# Side-chain replacements in a minibinder against a DUF7053 domain-containing protein

The target was a DUF7053 domain-containing protein from Sordariomycetes.

Target sequence: MSFLTNTQHLLHRTPLPSCTTLGSAVSMLQDHSFFFECNPHTVSFSLLDSPPSTTPPDPPLPSSISPVNPTQSYTATDVVHTLPAGLWDSKVISTYEFTDLERGVLVRIRSPMGIVMDTVWTIQSEGDGLVLVEDITIRCSRLLIGVVKGTCEDGWGPIHEKMVGRLKRELEGEVV

Starting binder sequence: NDYIEELFEEFMEILEDLLEIFEDNEFARFFIRLFLRVVKKYFKDRIDSDDDDEDKILSYLQKMMKKAFKLIFGVNNN

A model of the two together, with the target as the first chain:
């Protein structure tokens, strides 16, 4: 347990393809299996029957969050490659708590080394189009905050591209 | 001083957690142990000094943590 916890906020915004409907974009964010598919390192995940016990208890959800479904908790296994594929892989196990929202999803991720990330994903209107908004709150040791922030800043683009790609394919399939 | 010792202990705990994550990876463990040795020497030299700069020590540890993660994970982040 860290004697010093630091909090960092990150915000990422990605315009969605024209003609994307709110319902289609929100359904994508609430597709928990697809969410895991967007992470290139995750090799498996399992739904838990009940939330894992935490010590200390998780902080309450922010009052601005209005859940539409009960929270579903998963464990996920990520593989970290230090050498060419398969030679020296190590597994990192994290818990993911998904709480569906009217216009998105909240994902609380608990990782090793005392790292907790709350990610609020929403679909917002800007002008005539829709925007994907990812609002991240990182809580971890001040010794780790720079590393975790750097990892998030390196990783968010490809994840948003997969989400946009799915929405584009859905639009193109409907046209064809 | 107490704050500096707590920073050192926190750094050591994080690297020990990394050793557990990489229990089957001797290359990663080698570099993690190398960073431990370097940081232990740094703190040994600083604990004996009366004019410690806590912000400078924090910044050094943050940079060492970033270097350790980049070396261990940098090839795999692509």
């Amino acid at each position: 347990m860290s004697f010093l916890t630091n909090t960092q906020h990150l915000l990422h915004r990605t315009p969605l393809p024209s003609c994307t409907t709110l319902g289609s974009a929100v359904s994508m964010l609430q597709d928990h299996s697809f969410f895991f598919e967007c992470n290139p390192h995750t090799v498996s995940f399992s739904l838990l029957d009940s939330p894992p016990s935490t010590t200390p208890p998780d902080p309450p959800l922010p009052s601005s969050i209005s859940p539409v479904n009960p929270t579903q908790s998963y464990t996920a296994t990520d593989v970290v490659h230090t050498l060419p594929a398969g030679l020296w892989d190590s597994k990192v196990i994290s818990t993911y708590e998904f709480t569906d929202l009217e216009r998105g999803v909240l994902v609380r991720i608990r990782s090793p080394m005392g790292i907790v990330m709350d990610t609020v994903w929403t679909i917002q209107s800007e002008g005539d189009g829709l925007v994907l908004v990812e609002d991240i709150t990182i809580r971890c040791s001040r010794l780790l905050i720079g590393v975790v922030k750097g990892t998030c800043e390196d990783g968010w683009g490809p994840i948003h591209e997969k989400m946009v790609g799915r929405l584009k394919r859905e639009l193109e399939g409907e046209v064809v | 001083n107490d704050y500096i010792e707590e920073l050192f202990e926190e750094f050591m705990e994080i690297l020990e957690d990394l050793l557990e994550i990489f229990e089957d990876n001797e290359f990663a463990r080698f570099f993690i142990r190398l960073f431990l040795r370097v940081v232990k020497k740094y703190f040994k030299d600083r604990i004996d000094s009366d004019d410690d700069d806590e912000d400078k020590i924090l910044s050094y540890l943050q940079k060492m943590m970033k270097k350790a993660f980049k070396l261990i994970f940098g090839v795999n982040n692509n």

All structures and binding outcomes here came from computation, not experiment.

## 1. Ile14→Leu

With Ile14→Leu, predicted binding was essentially unchanged from the baseline, the starting binder. In the binder's first helix, Ile14 had packed against target Leu143 and Leu144. Leucine kept these partners and also reached target Met113 and Ser141, but the two aliphatic isomers seemed to serve this greasy patch equally well. Isoleucine was retained.

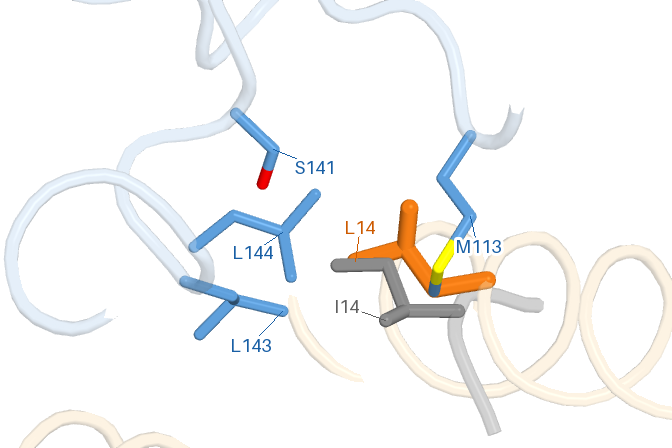
Ile14→Leu near target Met113, Ser141, Leu143 and Leu144, with the old side chain gray, the new one orange and target residues blue. In every panel, a dashed line is a polar contact in that particular model; some don't hold up in repeat predictions, and the text doesn't count them.

## 2. Asp24→Leu

The Asp24→Leu variant was assessed next, and its computed binding was on par with the baseline. Asp24, in a binder loop, had rested against target Trp88, whereas leucine only grazed target Ser90. The added hydrocarbon apparently found little to bury itself against, and aspartate stayed.

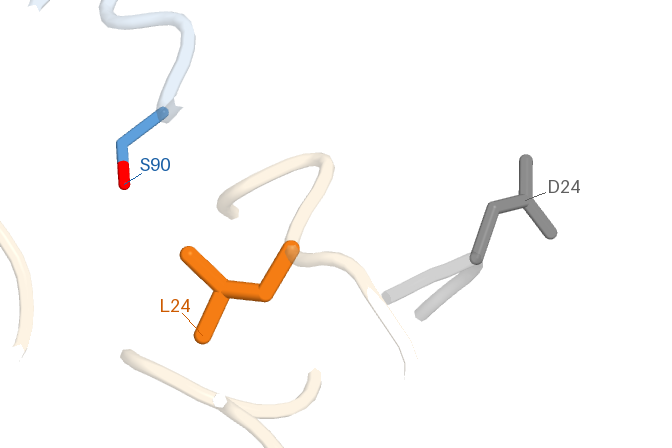
Asp24→Leu near target Ser90, with the old binder overlaid on the new pose.

## 3. Ile14→Phe

The Ile14→Phe form was predicted to grip the target less tightly. Phenylalanine met target Met113 but gave up isoleucine's packing on Leu143 and Leu144, while binder Leu18 lost Met113. Since leucine had been tolerated, the rigid ring was probably a poor shape for this space. It was not kept.

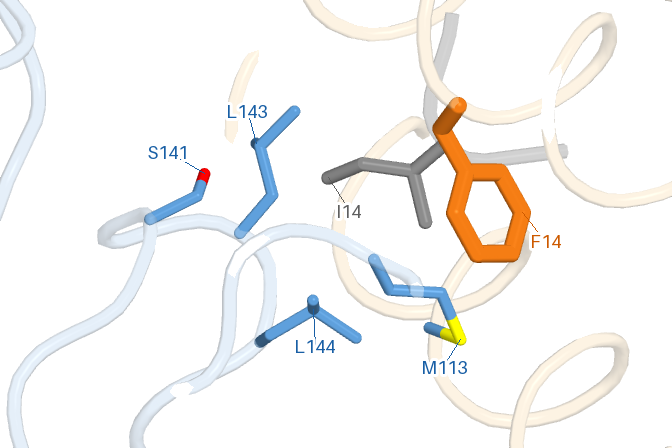
Ile14→Phe with target Met113, Ser141, Leu143 and Leu144.

## 4. Phe69→Tyr

Phe69→Tyr improved predicted binding and became the baseline. In the binder's third helix, Phe69 had packed on target Met113, Leu144 and Val147. The pose shifted, and tyrosine left Met113, kept Leu144 and Val147, and added Ile115, Val148 and Thr151. A ring with a polar tip plausibly suited a hydrophobic surface bordered by threonine, although the shift also altered contacts elsewhere.

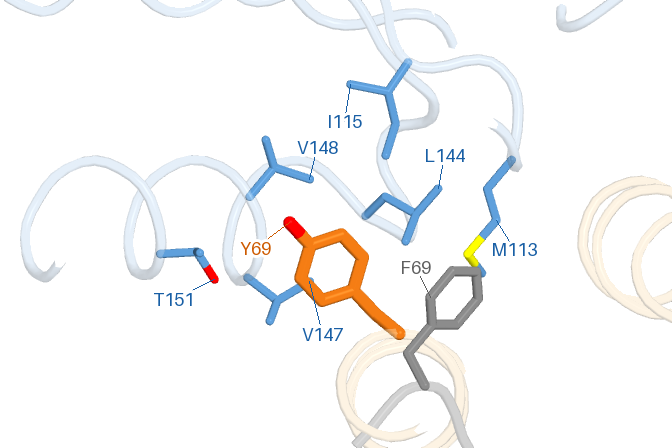
Phe69→Tyr with target Met113, Ile115, Leu144, Val147, Val148 and Thr151, the old binder overlaid on the new pose.

## 5. Glu6→Phe

For the Glu6→Phe variant, modelled binding matched the baseline. Glu6, early in the binder's first helix, had lain against target Phe3, while phenylalanine merely brushed target Leu4. No aromatic pairing emerged to reward the ring, and glutamate was retained.

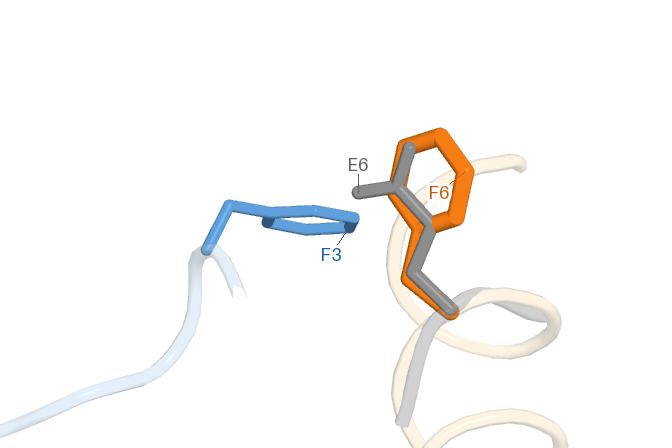
Glu6→Phe beside target Phe3.

## 6. Met65→Trp

The Met65→Trp form was predicted to hold the target far less tightly and was discarded. Like methionine, tryptophan packed from the binder's third helix onto target Leu143 and Leu144. However, binder Tyr69 lost target Ile115 and Leu144, and binder Tyr3 lost its hydrogen bond to target Arg142. The bulky indole may have disturbed the fit of its neighbours.

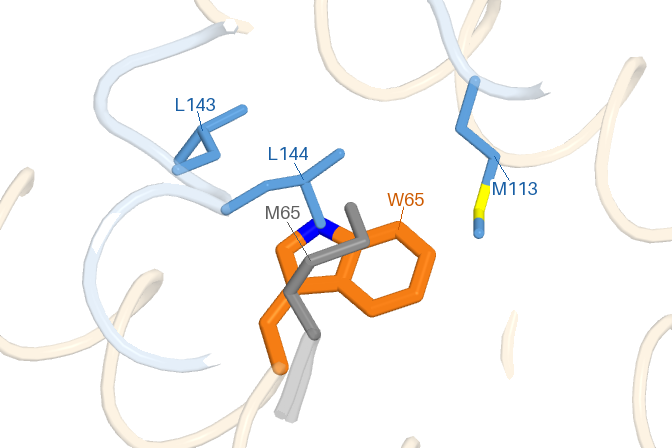
Met65→Trp with target Met113, Leu143 and Leu144.

## 7. Glu10→Arg

Glu10→Arg weakened predicted binding and was not kept. From the binder's first helix, Glu10 had hydrogen-bonded to target Ser2 and packed on Leu4 and Leu143; arginine touched only Met1. Binder Leu58 and Gln62 also lost their contacts with target Arg142. A longer, positive side chain was perhaps ill suited to a site near that arginine.

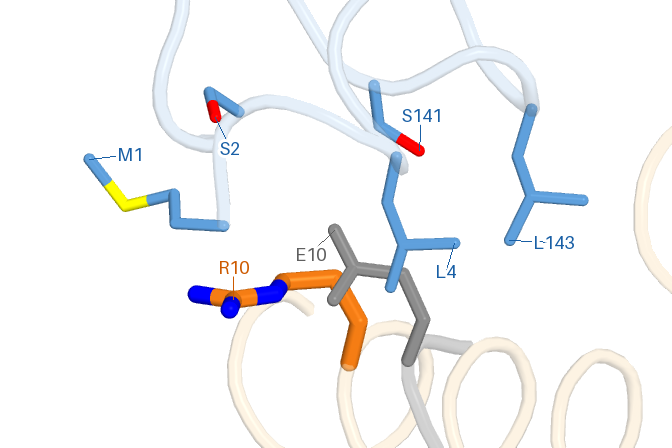
Glu10→Arg with target Met1, Ser2, Leu4, Ser141 and Leu143.

## 8. Asn25→Pro

The Asn25→Pro variant had weaker computed binding than the baseline. Asn25, in the binder loop before the second helix, had only skimmed target Leu87, Trp88 and Asp89, and proline made no lasting contact. Binder Ala28 and Leu71 both lost target Trp88, suggesting that proline's constrained backbone changed how this end of the binder sat. Asparagine stayed.

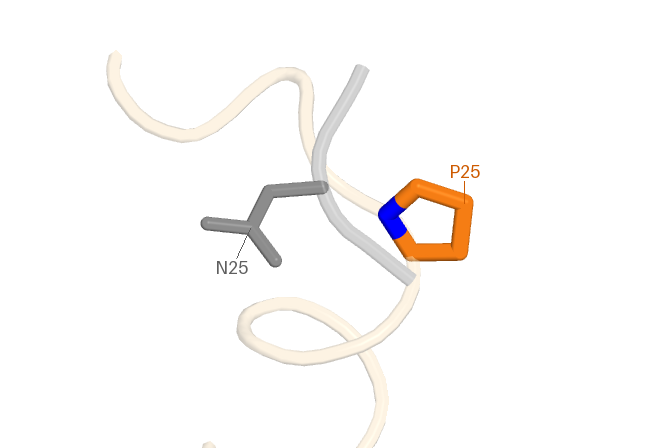
Asn25→Pro, with the old binder overlaid on the new pose and no target residue near enough to draw.

## 9. Phe27→Lys

The Phe27→Lys form was predicted to grip the target more tightly and became the baseline. Phe27, in the binder's second helix, had packed on target Trp88. Lysine preserved that packing and added a hydrogen bond to the backbone of target Leu87. Its hydrocarbon stem could evidently lie against the indole while its amine reached a polar partner unavailable to phenylalanine.

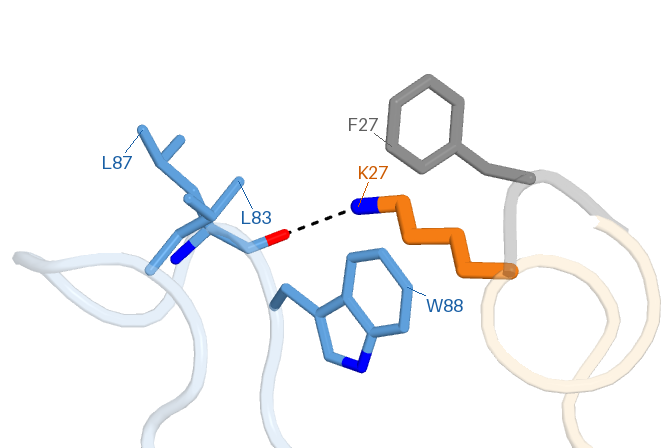
Phe27→Lys with target Leu83, Leu87 and Trp88.

## 10. Met65→Leu

With Met65→Leu, predicted binding fell below the baseline. Leucine still packed on target Leu143 and Leu144, but binder Phe11 lost Leu143. These small changes explained little by themselves. Together with the tryptophan result, they suggested that the site preferred a flexible, unbranched side chain, and methionine was retained.

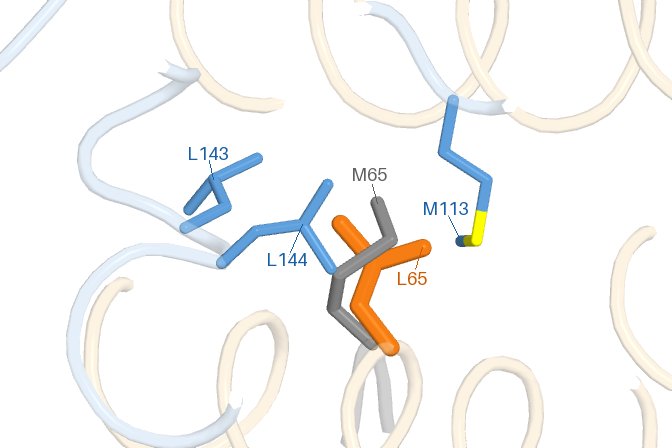
Met65→Leu with target Met113, Leu143 and Leu144.

## 11. Lys66→Leu

Modelled binding of the Lys66→Leu variant was weaker than the baseline's. Both side chains packed from the binder's third helix onto target Val147, so leucine gained no new partner. Binder Tyr69 lost target Leu144 and Val148, and the backbone of binder Leu71 lost its hydrogen bond to target Thr82. These indirect losses may have accounted for the decline, and lysine stayed.

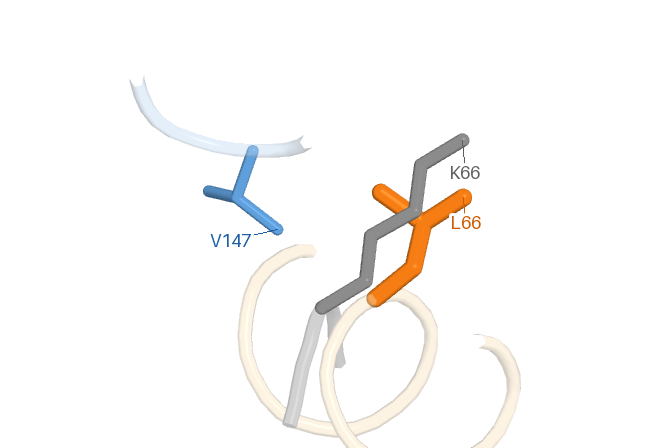
Lys66→Leu beside target Val147.

## 12. Glu9→Ala

The Glu9→Ala form was expected to hold the target about as tightly as the baseline. Neither residue at this first-helix position of the binder made a persistent target contact, which probably explained why removing the charge mattered so little. Glutamate was kept.

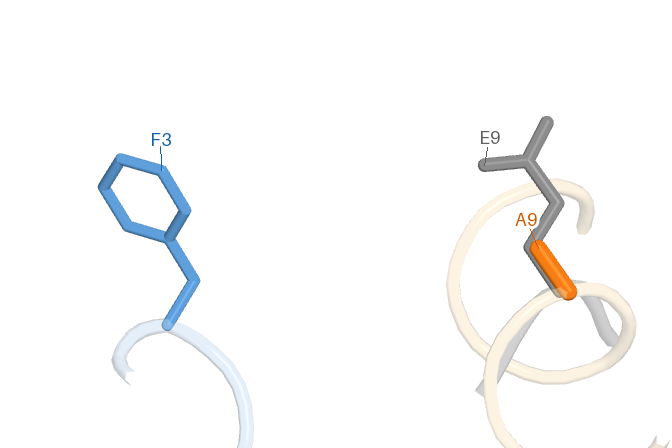
Glu9→Ala near target Phe3.

## 13. Ala28→Ile

Ala28→Ile strengthened predicted binding and was carried forward as the baseline. Alanine, in the binder's second helix, had scarcely reached target Trp88, whereas isoleucine packed against both Trp88 and Ser90. With no contact changes elsewhere, the larger side chain most likely helped by closing a gap.

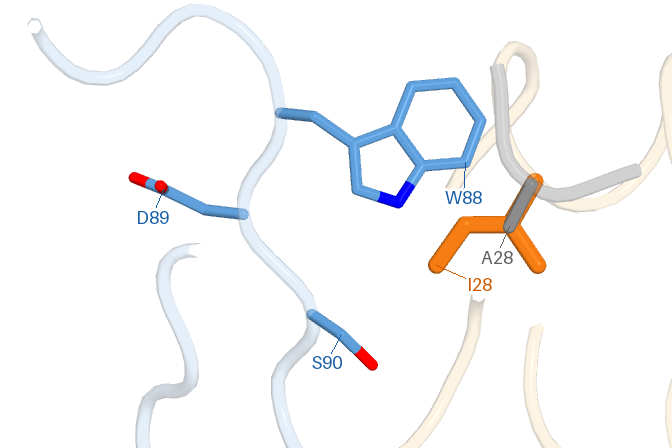
Ala28→Ile with target Trp88, Asp89 and Ser90.

## 14. Ile72→Val

The Ile72→Val variant showed computed binding comparable to the baseline. This residue in the binder's third helix hydrogen-bonded to target Ser90 through its own backbone, a link that survived shortening of the side chain. Valine also packed on target Met113, without evident benefit, and isoleucine remained.

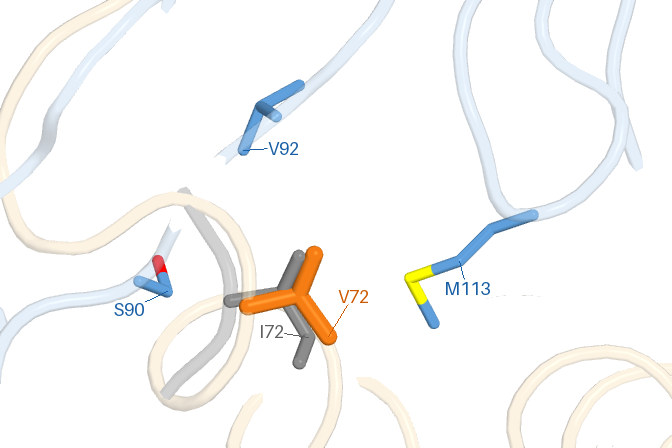
Ile72→Val with target Ser90, Val92 and Met113.

## 15. Ile28→Thr

The Ile28→Thr form was predicted to grip the target about as tightly as the baseline. Threonine exchanged isoleucine's packing on target Trp88 and Ser90 for a hydrogen bond to Trp88. Binder Asn25 gained a hydrogen bond to the backbone of target Asp89, while binder Ile72 lost its bond to Ser90. Either polar or nonpolar engagement of Trp88 therefore seemed adequate. Isoleucine was retained.

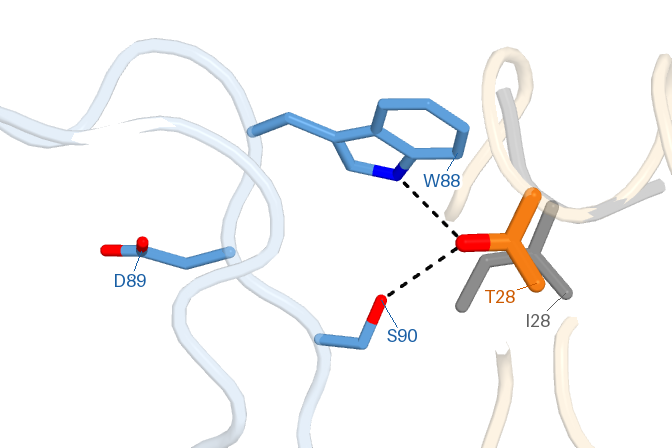
Ile28→Thr with target Trp88, Asp89 and Ser90.

## 16. Leu18→Ile

Leu18→Ile left predicted binding essentially unchanged. Both isomers packed from the binder's first helix onto target Met113, whose flexible side chain could presumably accommodate either branching pattern. Leucine stayed.

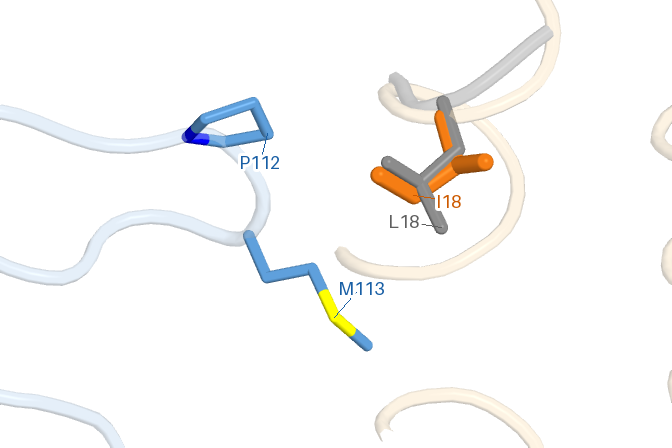
Leu18→Ile with target Pro112 and Met113.

## The final design and what the target favors

The best design combined Phe69→Tyr, Phe27→Lys and Ala28→Ile. Its predicted binding was far better than that of the starting binder, and its interface was modelled with confidence.

Final binder sequence: NDYIEELFEEFMEILEDLLEIFEDNEKIRFFIRLFLRVVKKYFKDRIDSDDDDEDKILSYLQKMMKKAYKLIFGVNNN

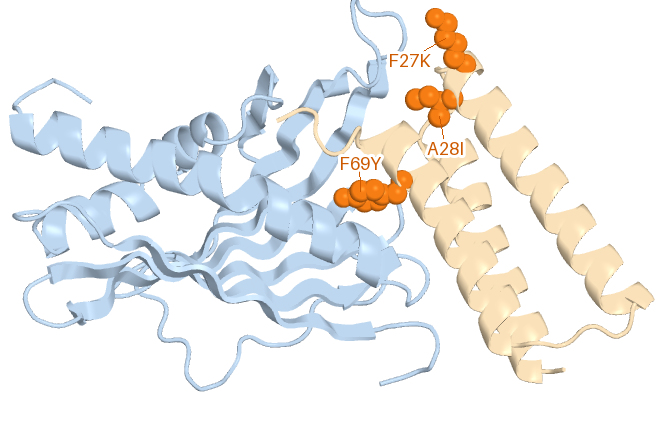
The final complex, with the target pale blue, the binder pale orange and side chains that differ from the start as orange spheres.

The predictions favored close hydrophobic coverage of target Met113 and the stretch from Leu143 to Val148. Tyrosine at binder position 69 spanned much of this surface and, in the final model, hydrogen-bonded to target Thr151. Methionine was preferred at binder position 65, and isoleucine or leucine served at 14 and 18. Binder Phe11 and Phe73, never varied, covered target Leu143 and the region around Pro112, respectively.

Around target Trp88, the predictions favored lysine at binder position 27, offering a nonpolar stem and a polar tip, and a side chain larger than alanine at 28, either isoleucine or threonine. At the other end of the interface, binder Glu10 hydrogen-bonded to target Ser141, while binder Tyr3 and Gln62 bonded to target Arg142.

The replacements at binder positions 6, 9, 24 and 72 made little computed difference. The predictions argued against phenylalanine at 14, arginine at 10, proline at 25, leucine at 65 or 66 and, most strongly, tryptophan at 65.